User: What surface does this antibody Fv cover on its target, a secreted protein from Nonomuraea?

Target, possibly a single domain: MIRSSNGAARVGSLRRVLATAANSALLAAVAATVTSTPVSAASASAACTWRTVETRNFASNNAWLKLKVNGCGKVYMQAWWPPNKKFKCSIYSESGQKLNSFTVNANGCTSNEISVGSKKVYAHVWVTDLYTGKFLATANTSFYRAD

Starting Fv: VH: QVQLQESGPGLVAPSQSLSITCTVSGFSLTSSIINWVRQPPGKGLEWLGMIENNGLKIYNSALKSRLSISKDNSKSQVFLKMNSLHTDDTARYYCARLESNSMEYWGQGTTVTVSS VL: DIVLTQSPASLSASVGETVTITCRASGNLYDYLAWYQQKQGKSPQLLVYYVGRLADGVPSRFSGSGSGTQYSLKINSLQPDDFGSYYCQHFDDPLTFGGGTKLEIK

The predicted pose of the binder on its target:
Amino acid sequence: MIRSSNGAARVGSLRRVLATAANSALLAAVAATVTSTPVSAASASAACTWRTVETRNFASNNAWLKLKVNGCGKVYMQAWWPPNKKFKCSIYSESGQKLNSFTVNANGCTSNEISVGSKKVYAHVWVTDLYTGKFLATANTSFYRAD
Amino acid sequence: QVQLQESGPGLVAPSQSLSITCTVSGFSLTSSIINWVRQPPGKGLEWLGMIENNGLKIYNSALKSRLSISKDNSKSQVFLKMNSLHTDDTARYYCARLESNSMEYWGQGTTVTVSS
Amino acid sequence: DIVLTQSPASLSASVGETVTITCRASGNLYDYLAWYQQKQGKSPQLLVYYVGRLADGVPSRFSGSGSGTQYSLKINSLQPDDFGSYYCQHFDDPLTFGGGTKLEIK
């Protein structure tokens, strides 16, 4: 699930006060009807926009790994390879520190969002056949900042 | 036929560096994951680190500051370097190929003694 | 980091006996558990991977079992060739070995 941090709902139909189309007619309507442009509210939940900084296809393009950042120092990762596999999914700093790691038996994985500040990070996935225990593939992204 | 063979210096002085080469045959390093494991005399197995098929390196966190793993795919060689040796680094050193989330193929190991 | 605790640390047994070695983990291993045999002076050899799957060439008198944090290796009808050390291993980053179990002839 992607957080939606794009702006508050717009104040729709709030319009600049425009004089009638004739133009030369009086714009002396003095009391504003509300002369406001639609505005996005600046709020404590500043607009941080999630985007995918890398999609890494692997396993002969049958699988993918994504790293997502919000521009405000948060990241998460996803991977996908149906049907059911064992996924070991991780986010590391550039220095190799494990920042998040988890294992799931599913068609893919989605990590929690984590705060990484200004660190460069990468996503890593290790995929095992859920039933045979065979290693299938591993992949990782390049390094990215989230801020 | 999968084979791994370690080659090391035998005897090394404390504070010096250790370099061990793992030469592989019967498979390509571009599709394989190679691990380093050591075993001090009379003691258990200790994992040191791995190098993945694409060159990503993962190290034992307790030893990370002293370890470097690298490879040359064209020469079928994987290298272990360990700095600032202590007598506790005396061990038999193995390289092994990972499959099935475990090490199915091991080298014979090479003994390194760290002694003044 | 996961800690693997093997028990017993050493064990004496006679040919023909059945023995069980245990590996307890400090957290869920998600079936990433393998067993190795090491004979004196030799490299380790994989016996069992993914909890209970036998490696190629391993006789069926070896069996692995367990789930979660508790795992076992059972050796039925011990043969002279079975004496040596046994290690459990969990795959994670880092990869982790248990402390070992030495199986000696009585």

Reply: It covers several strands and their adjoining loops, where the target's aromatic Tyr92, Tyr122, Trp126 and Phe135 lie among threonines and the positively charged Lys86, Lys88 and Lys98. All structures and binding outcomes here are computed predictions, not measurements. Numbering is sequential along each chain.

User: The first step pairs heavy-chain Asn54Asp with Leu56Arg. What happens?

Reply: The variant is expected to be a much weaker binder. In the starting CDR-H2, Asn54 hydrogen-bonds to target Asn140, while Leu56 lies against target Tyr122, His124 and Asn140. Both neutral side chains become charged, but the variant cannot be placed reliably, so their new contacts are unknown.

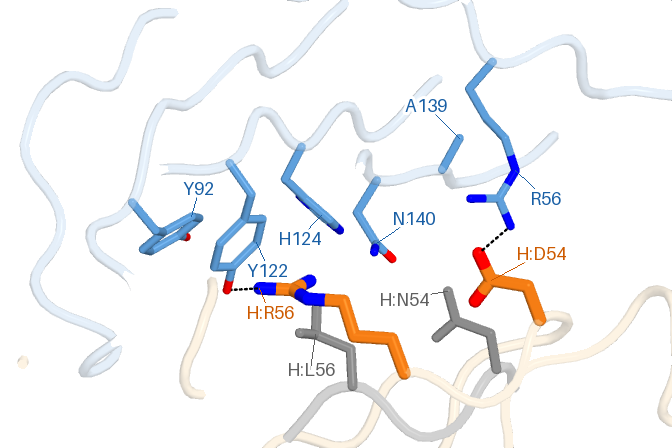
Heavy-chain Asn54Asp and Leu56Arg near target Tyr122, His124 and Asn140, with old side chains gray, new ones orange and target residues blue. In every panel, a dashed line is a polar contact in that particular model; the description keeps to bonds found in a majority of the models.

User: What about light-chain Tyr50Gln?

Reply: Expect a much weaker binder. This CDR-L2 tyrosine rests against target Lys86, Leu130, Thr132 and Gly133 and hydrogen-bonds to the Leu130 backbone. No dependable structure emerges with glutamine, which probably cannot replace the ring's broad surface.

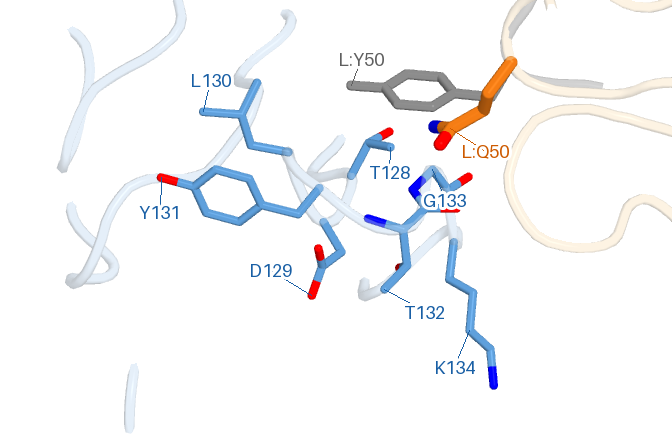
Light-chain Tyr50Gln overlaid on the earlier pose, beside target Leu130, Thr132 and Gly133.

User: And heavy-chain Asn53His with Asn54Asp?

Reply: That pair is expected to make a weaker binder. In CDR-H2, Asn53 only grazes target Thr138, and Asn54 bonds to target Asn140. The new arrangement is uncertain, and this step cannot separate the mutations.

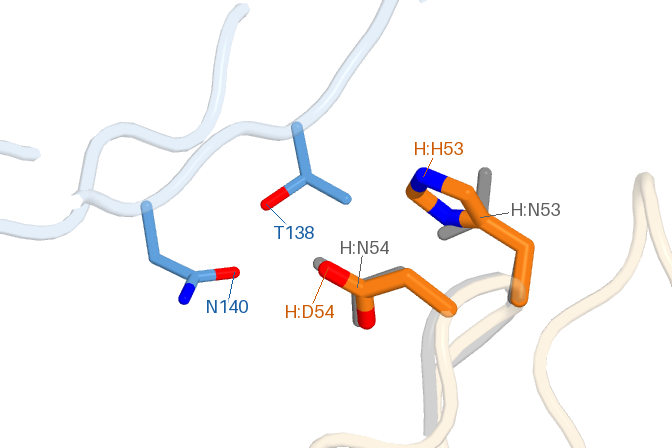
Heavy-chain Asn53His and Asn54Asp overlaid on the earlier pose, near target Thr138 and Asn140.

User: Suppose heavy-chain Asn53His comes with light-chain Leu95Arg.

Reply: This is expected to be a stronger binder, and it becomes the parent sequence for subsequent steps. Histidine skims target Thr138 as asparagine does. In CDR-L3, leucine has no steady contact, whereas arginine just reaches target Trp126. Heavy-chain Asn101 gains packing against target Phe135, while heavy-chain Glu52 loses its packing against target His124 and its bond to Thr138. These shifts do not clearly explain the gain, and neither mutation alone earns the credit.

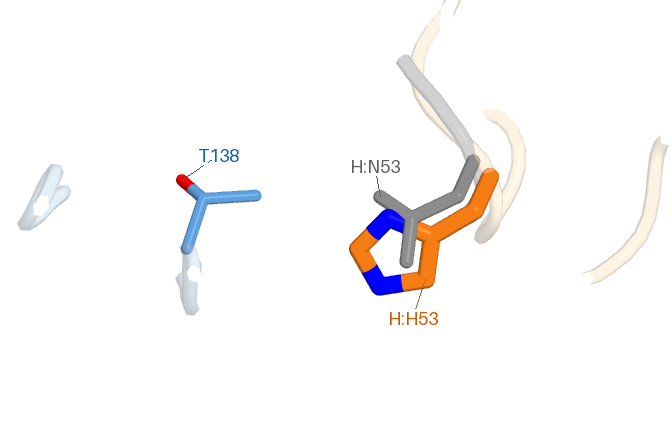
Heavy-chain Asn53His beside target Thr138.

User: How does heavy-chain Asn101Tyr fare?

Reply: A much weaker binder is expected. This CDR-H3 asparagine hydrogen-bonds to target Trp126, Thr128 and the Gly133 backbone, and touches Phe135. Tyrosine gives no reliable placement and may be too bulky for that polar network.

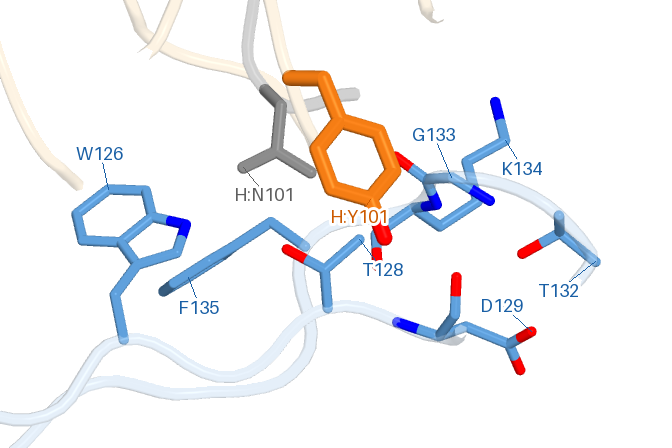
Heavy-chain Asn101Tyr overlaid on the earlier pose, among target Trp126, Thr128, Gly133 and Phe135.

User: What does light-chain Tyr30Asp do?

Reply: It is expected to give a stronger binder and joins the parent sequence. Either residue at this CDR-L1 position touches target Thr103 and bonds through its backbone to target Lys86. Light-chain Tyr50 loses its bond to target Leu130 and its packing against Thr132, so direct contacts do not explain the gain. The negative charge may suit the target's nearby lysines.

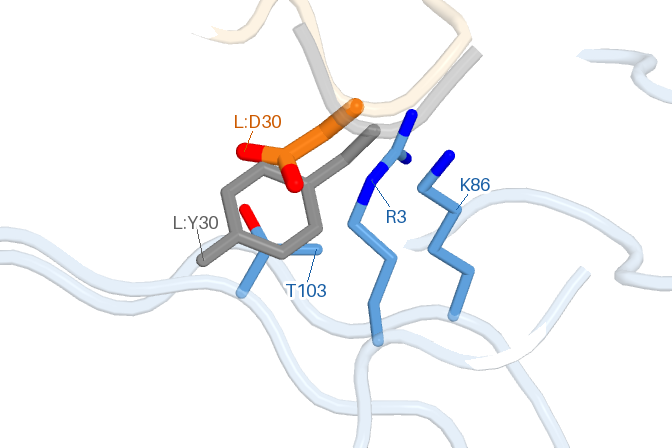
Light-chain Tyr30Asp near target Arg3, Lys86 and Thr103.

User: And heavy-chain His53Tyr?

Reply: The result is expected to be a much weaker binder. In the parent sequence, this histidine now rests against target Thr138. Tyrosine leaves the complex poorly defined, perhaps because its larger ring does not fit.

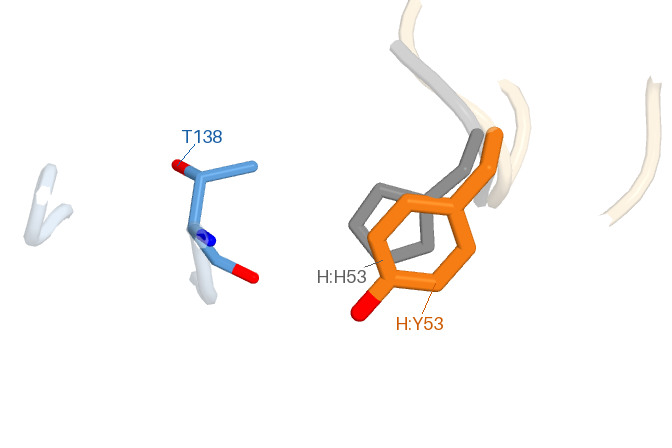
Heavy-chain His53Tyr overlaid on the earlier pose, beside target Thr138.

User: What comes of heavy-chain Ile33Val?

Reply: Expect a weaker binder. Like isoleucine, valine in CDR-H1 contacts target Trp126 and Phe135, and heavy-chain Glu52 even regains its bond to target Thr138. Being one carbon smaller, valine may fill the space against those rings less snugly.

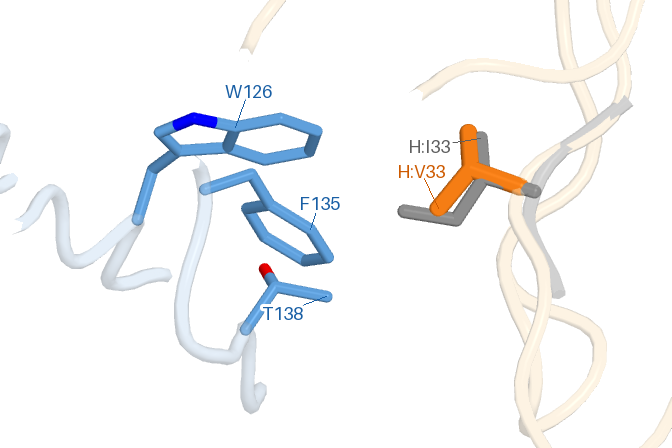
Heavy-chain Ile33Val near target Trp126, Phe135 and Thr138.

User: How about heavy-chain Leu56Arg by itself?

Reply: Alone, it is expected to produce a much weaker binder. Leucine lies against target Tyr122 and Asn140, while the arginine variant has no trustworthy placement. In this parent sequence, the charged side chain may not make up for the lost nonpolar packing.

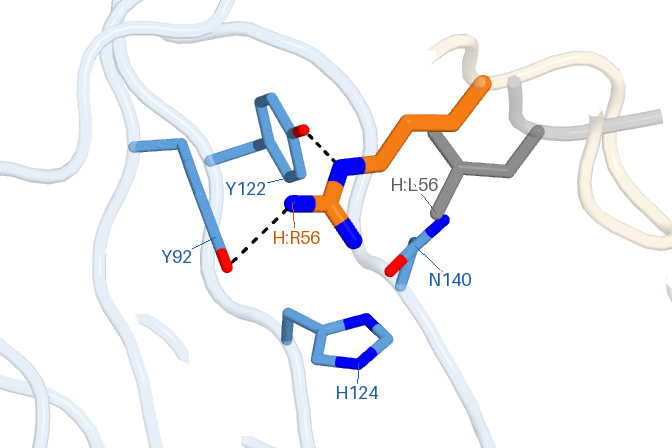
Heavy-chain Leu56Arg near target Tyr92, Tyr122, His124 and Asn140.

User: Take light-chain Asp30Glu, Asp92Asn, Asp93Gln and Arg95Leu together.

Reply: That combination is expected to be a much weaker binder, with no settled structure. In CDR-L3, Asp92 forms a salt bridge with target Lys88, Asp93 bonds to target Tyr92 and Lys98, and Arg95 grazes target Trp126. Neutralizing the aspartates plausibly hurts, but the reversion to leucine or the longer glutamate beside target Lys86 could also contribute.

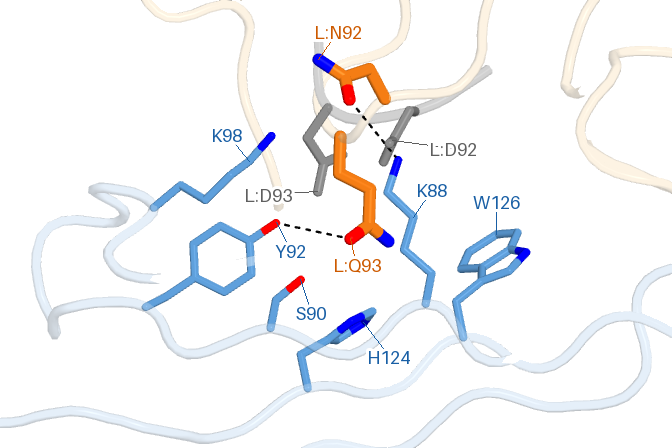
Light-chain Asp92Asn and Asp93Gln near target Lys88, Tyr92 and Lys98.

User: What about light-chain Asp31Tyr with Tyr32Met?

Reply: A much weaker binder is expected here. In CDR-L1, Asp31 hardly reaches target Lys86, but Tyr32 lies against Lys86 and Thr128 on the target and hydrogen-bonds to the latter. The new contacts are uncertain, though methionine lacks both the ring and the hydroxyl.

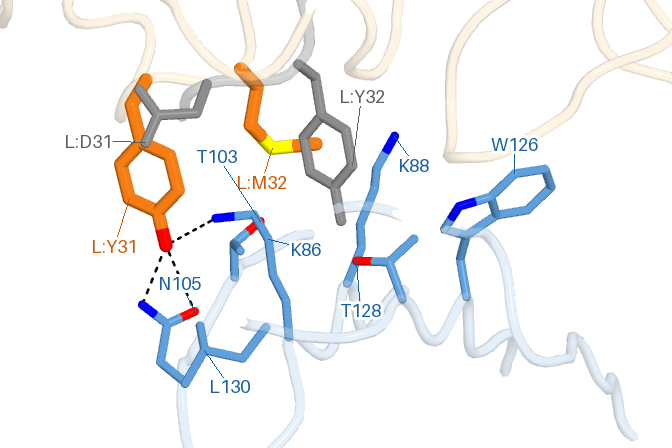
Light-chain Asp31Tyr and Tyr32Met near target Lys86, Trp126 and Thr128.

User: And light-chain Tyr32Arg with Asp93Asn?

Reply: This too is expected to be a much weaker binder. The original residues contact target Lys86, Thr128, Tyr92 and Lys98, and their replacements cannot be located with confidence. Adding positive charge and removing negative charge probably suits this lysine-rich surface poorly.

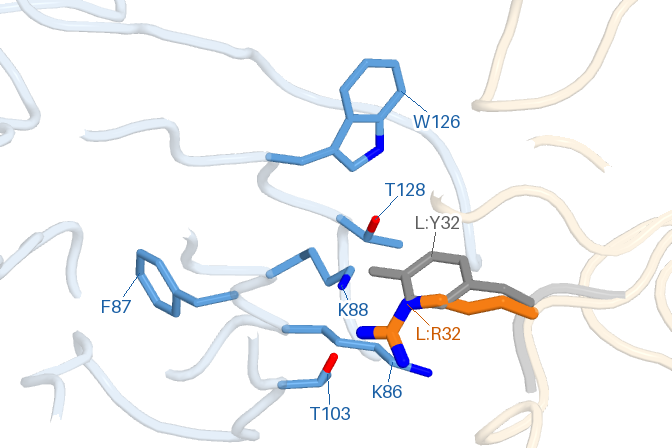
Light-chain Tyr32Arg overlaid on the earlier pose, near target Lys86, Lys88 and Thr128.

User: How do heavy-chain Ser100Arg and light-chain Tyr49Asp fare?

Reply: They are expected to yield a much weaker binder. The CDR-H3 serine and framework tyrosine both hydrogen-bond to target Lys134, and the tyrosine also lies against it. No clear pose emerges; arginine may repel that lysine, and aspartate cannot supply the ring's packing.

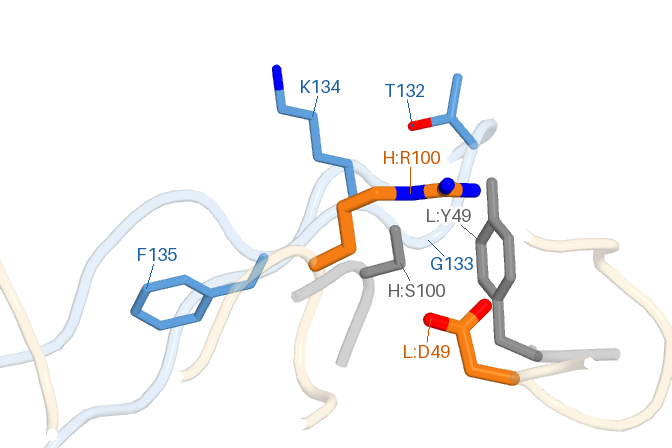
Heavy-chain Ser100Arg and light-chain Tyr49Asp near target Lys134 and Phe135.

User: What happens with heavy-chain Leu98Lys and light-chain Tyr50Asn?

Reply: Expect a much weaker binder, of uncertain geometry. The CDR-H3 leucine touches target Trp126 and Phe135, and the tyrosine covers target Lys86 and Gly133. Burying a charge, losing the ring, or both could be responsible.

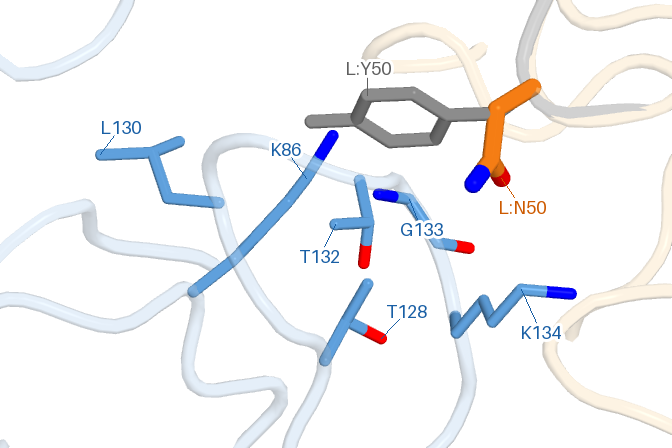
Light-chain Tyr50Asn overlaid on the earlier pose, near target Lys86, Thr128 and Gly133.

User: And heavy-chain Asn54Asp by itself?

Reply: It is expected to make a much weaker binder. Asparagine bonds to target Asn140, whereas the aspartate variant cannot be positioned reliably. Exchanging a hydrogen-bond donor for a negative charge seems costly with these neighbors.

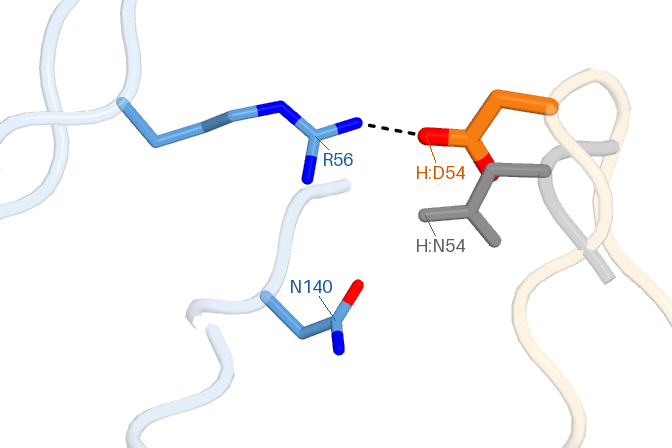
Heavy-chain Asn54Asp near the target's Arg56 and Asn140.

User: Consider heavy-chain Leu56Phe with light-chain Tyr50Arg, Asp93Tyr and Arg95Leu.

Reply: The expectation is a much weaker binder. The replaced residues contact target Tyr122, Asn140, Lys86, Gly133, Tyr92, Lys98 and, faintly, Trp126. With no credible structure the cause stays open, though arginine beside target Lys86 could be repelled.

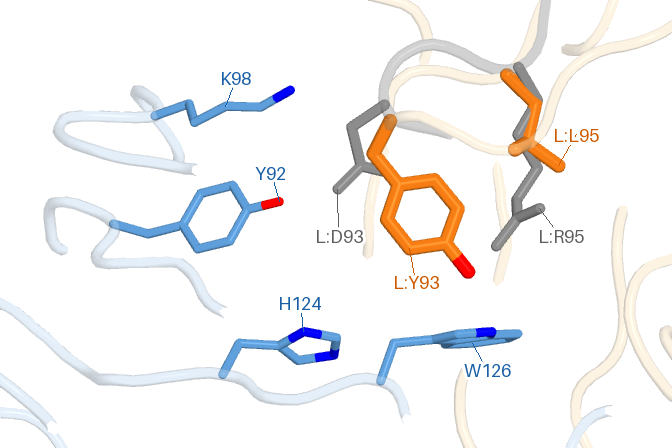
Light-chain Asp93Tyr and Arg95Leu overlaid on the earlier pose, near target Tyr92, Lys98 and Trp126.

User: What about heavy-chain Asn54Asp, Leu56Arg and Leu98Ile with light-chain Gly52Asn?

Reply: This is expected to be a stronger binder, and all four mutations enter the parent sequence. Heavy-chain Asp54 keeps the bond to target Asn140. Heavy-chain Arg56 retains leucine's contacts with target Tyr122 and Asn140, and its longer reach adds packing against Phe143 and a bond to the Thr141 backbone. Heavy-chain Ile98 touches target Trp126 but no longer Phe135, and light-chain position 52, in CDR-L2, makes no steady contact before or after.

Elsewhere, heavy-chain Glu52 switches its bond from target His124 to Asn140, heavy-chain Ile58 meets target Tyr92, and light-chain Tyr50 bonds to target Lys86. Since Asn54Asp and Leu56Arg are predicted to weaken binding singly, and as a pair in the starting Fv, their effect apparently depends on the surrounding sequence. No step isolates what makes the difference.

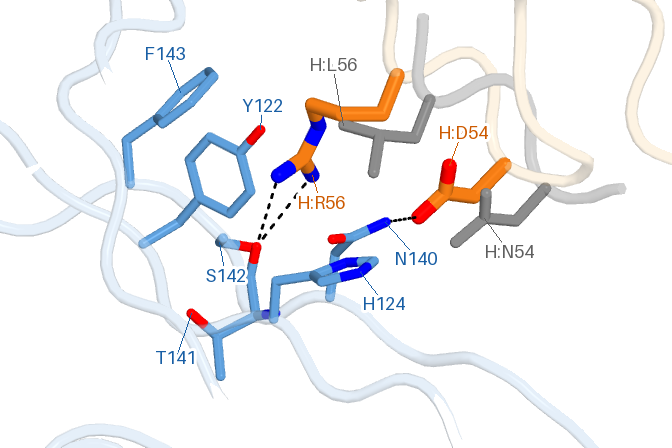
Heavy-chain Asn54Asp and Leu56Arg near target Tyr122, Asn140, Thr141 and Phe143.

User: Which design is best overall?

Reply: That one, which is expected to be a much stronger binder than the start. It carries heavy-chain Asn53His, Asn54Asp, Leu56Arg and Leu98Ile, plus light-chain Tyr30Asp, Gly52Asn and Leu95Arg.

Final Fv: VH: QVQLQESGPGLVAPSQSLSITCTVSGFSLTSSIINWVRQPPGKGLEWLGMIEHDGRKIYNSALKSRLSISKDNSKSQVFLKMNSLHTDDTARYYCARIESNSMEYWGQGTTVTVSS VL: DIVLTQSPASLSASVGETVTITCRASGNLDDYLAWYQQKQGKSPQLLVYYVNRLADGVPSRFSGSGSGTQYSLKINSLQPDDFGSYYCQHFDDPRTFGGGTKLEIK

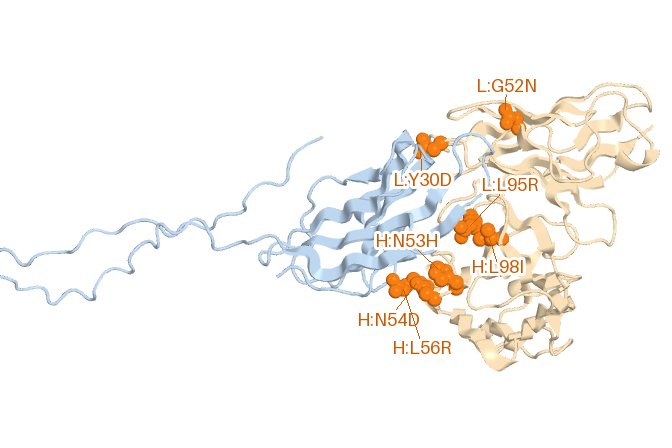
The final complex, with the target pale blue, the binder pale orange and side chains that differ from the start as orange spheres.

User: So what does this target want from a binder?

Reply: The predictions favor nonpolar side chains against target Trp126: heavy-chain Ile33 rather than valine, leucine or isoleucine at heavy-chain 98, and light-chain Phe91, which no step varies. Beside them, heavy-chain Asn101 supplies compact hydrogen bonding.

Around the target's lysines, they favor light-chain aspartates at 30, 92 and 93, light-chain tyrosines at 32, 49 and 50, and heavy-chain Ser100, though much of that evidence comes from combined mutations. They disfavor adding positive charge at these sites, removing those rings, or putting tyrosine at heavy-chain 53 or 101.

Near target Asn140, they favor heavy-chain Asp54 and Arg56 only within the full final combination. Otherwise, asparagine and leucine are the safer choices.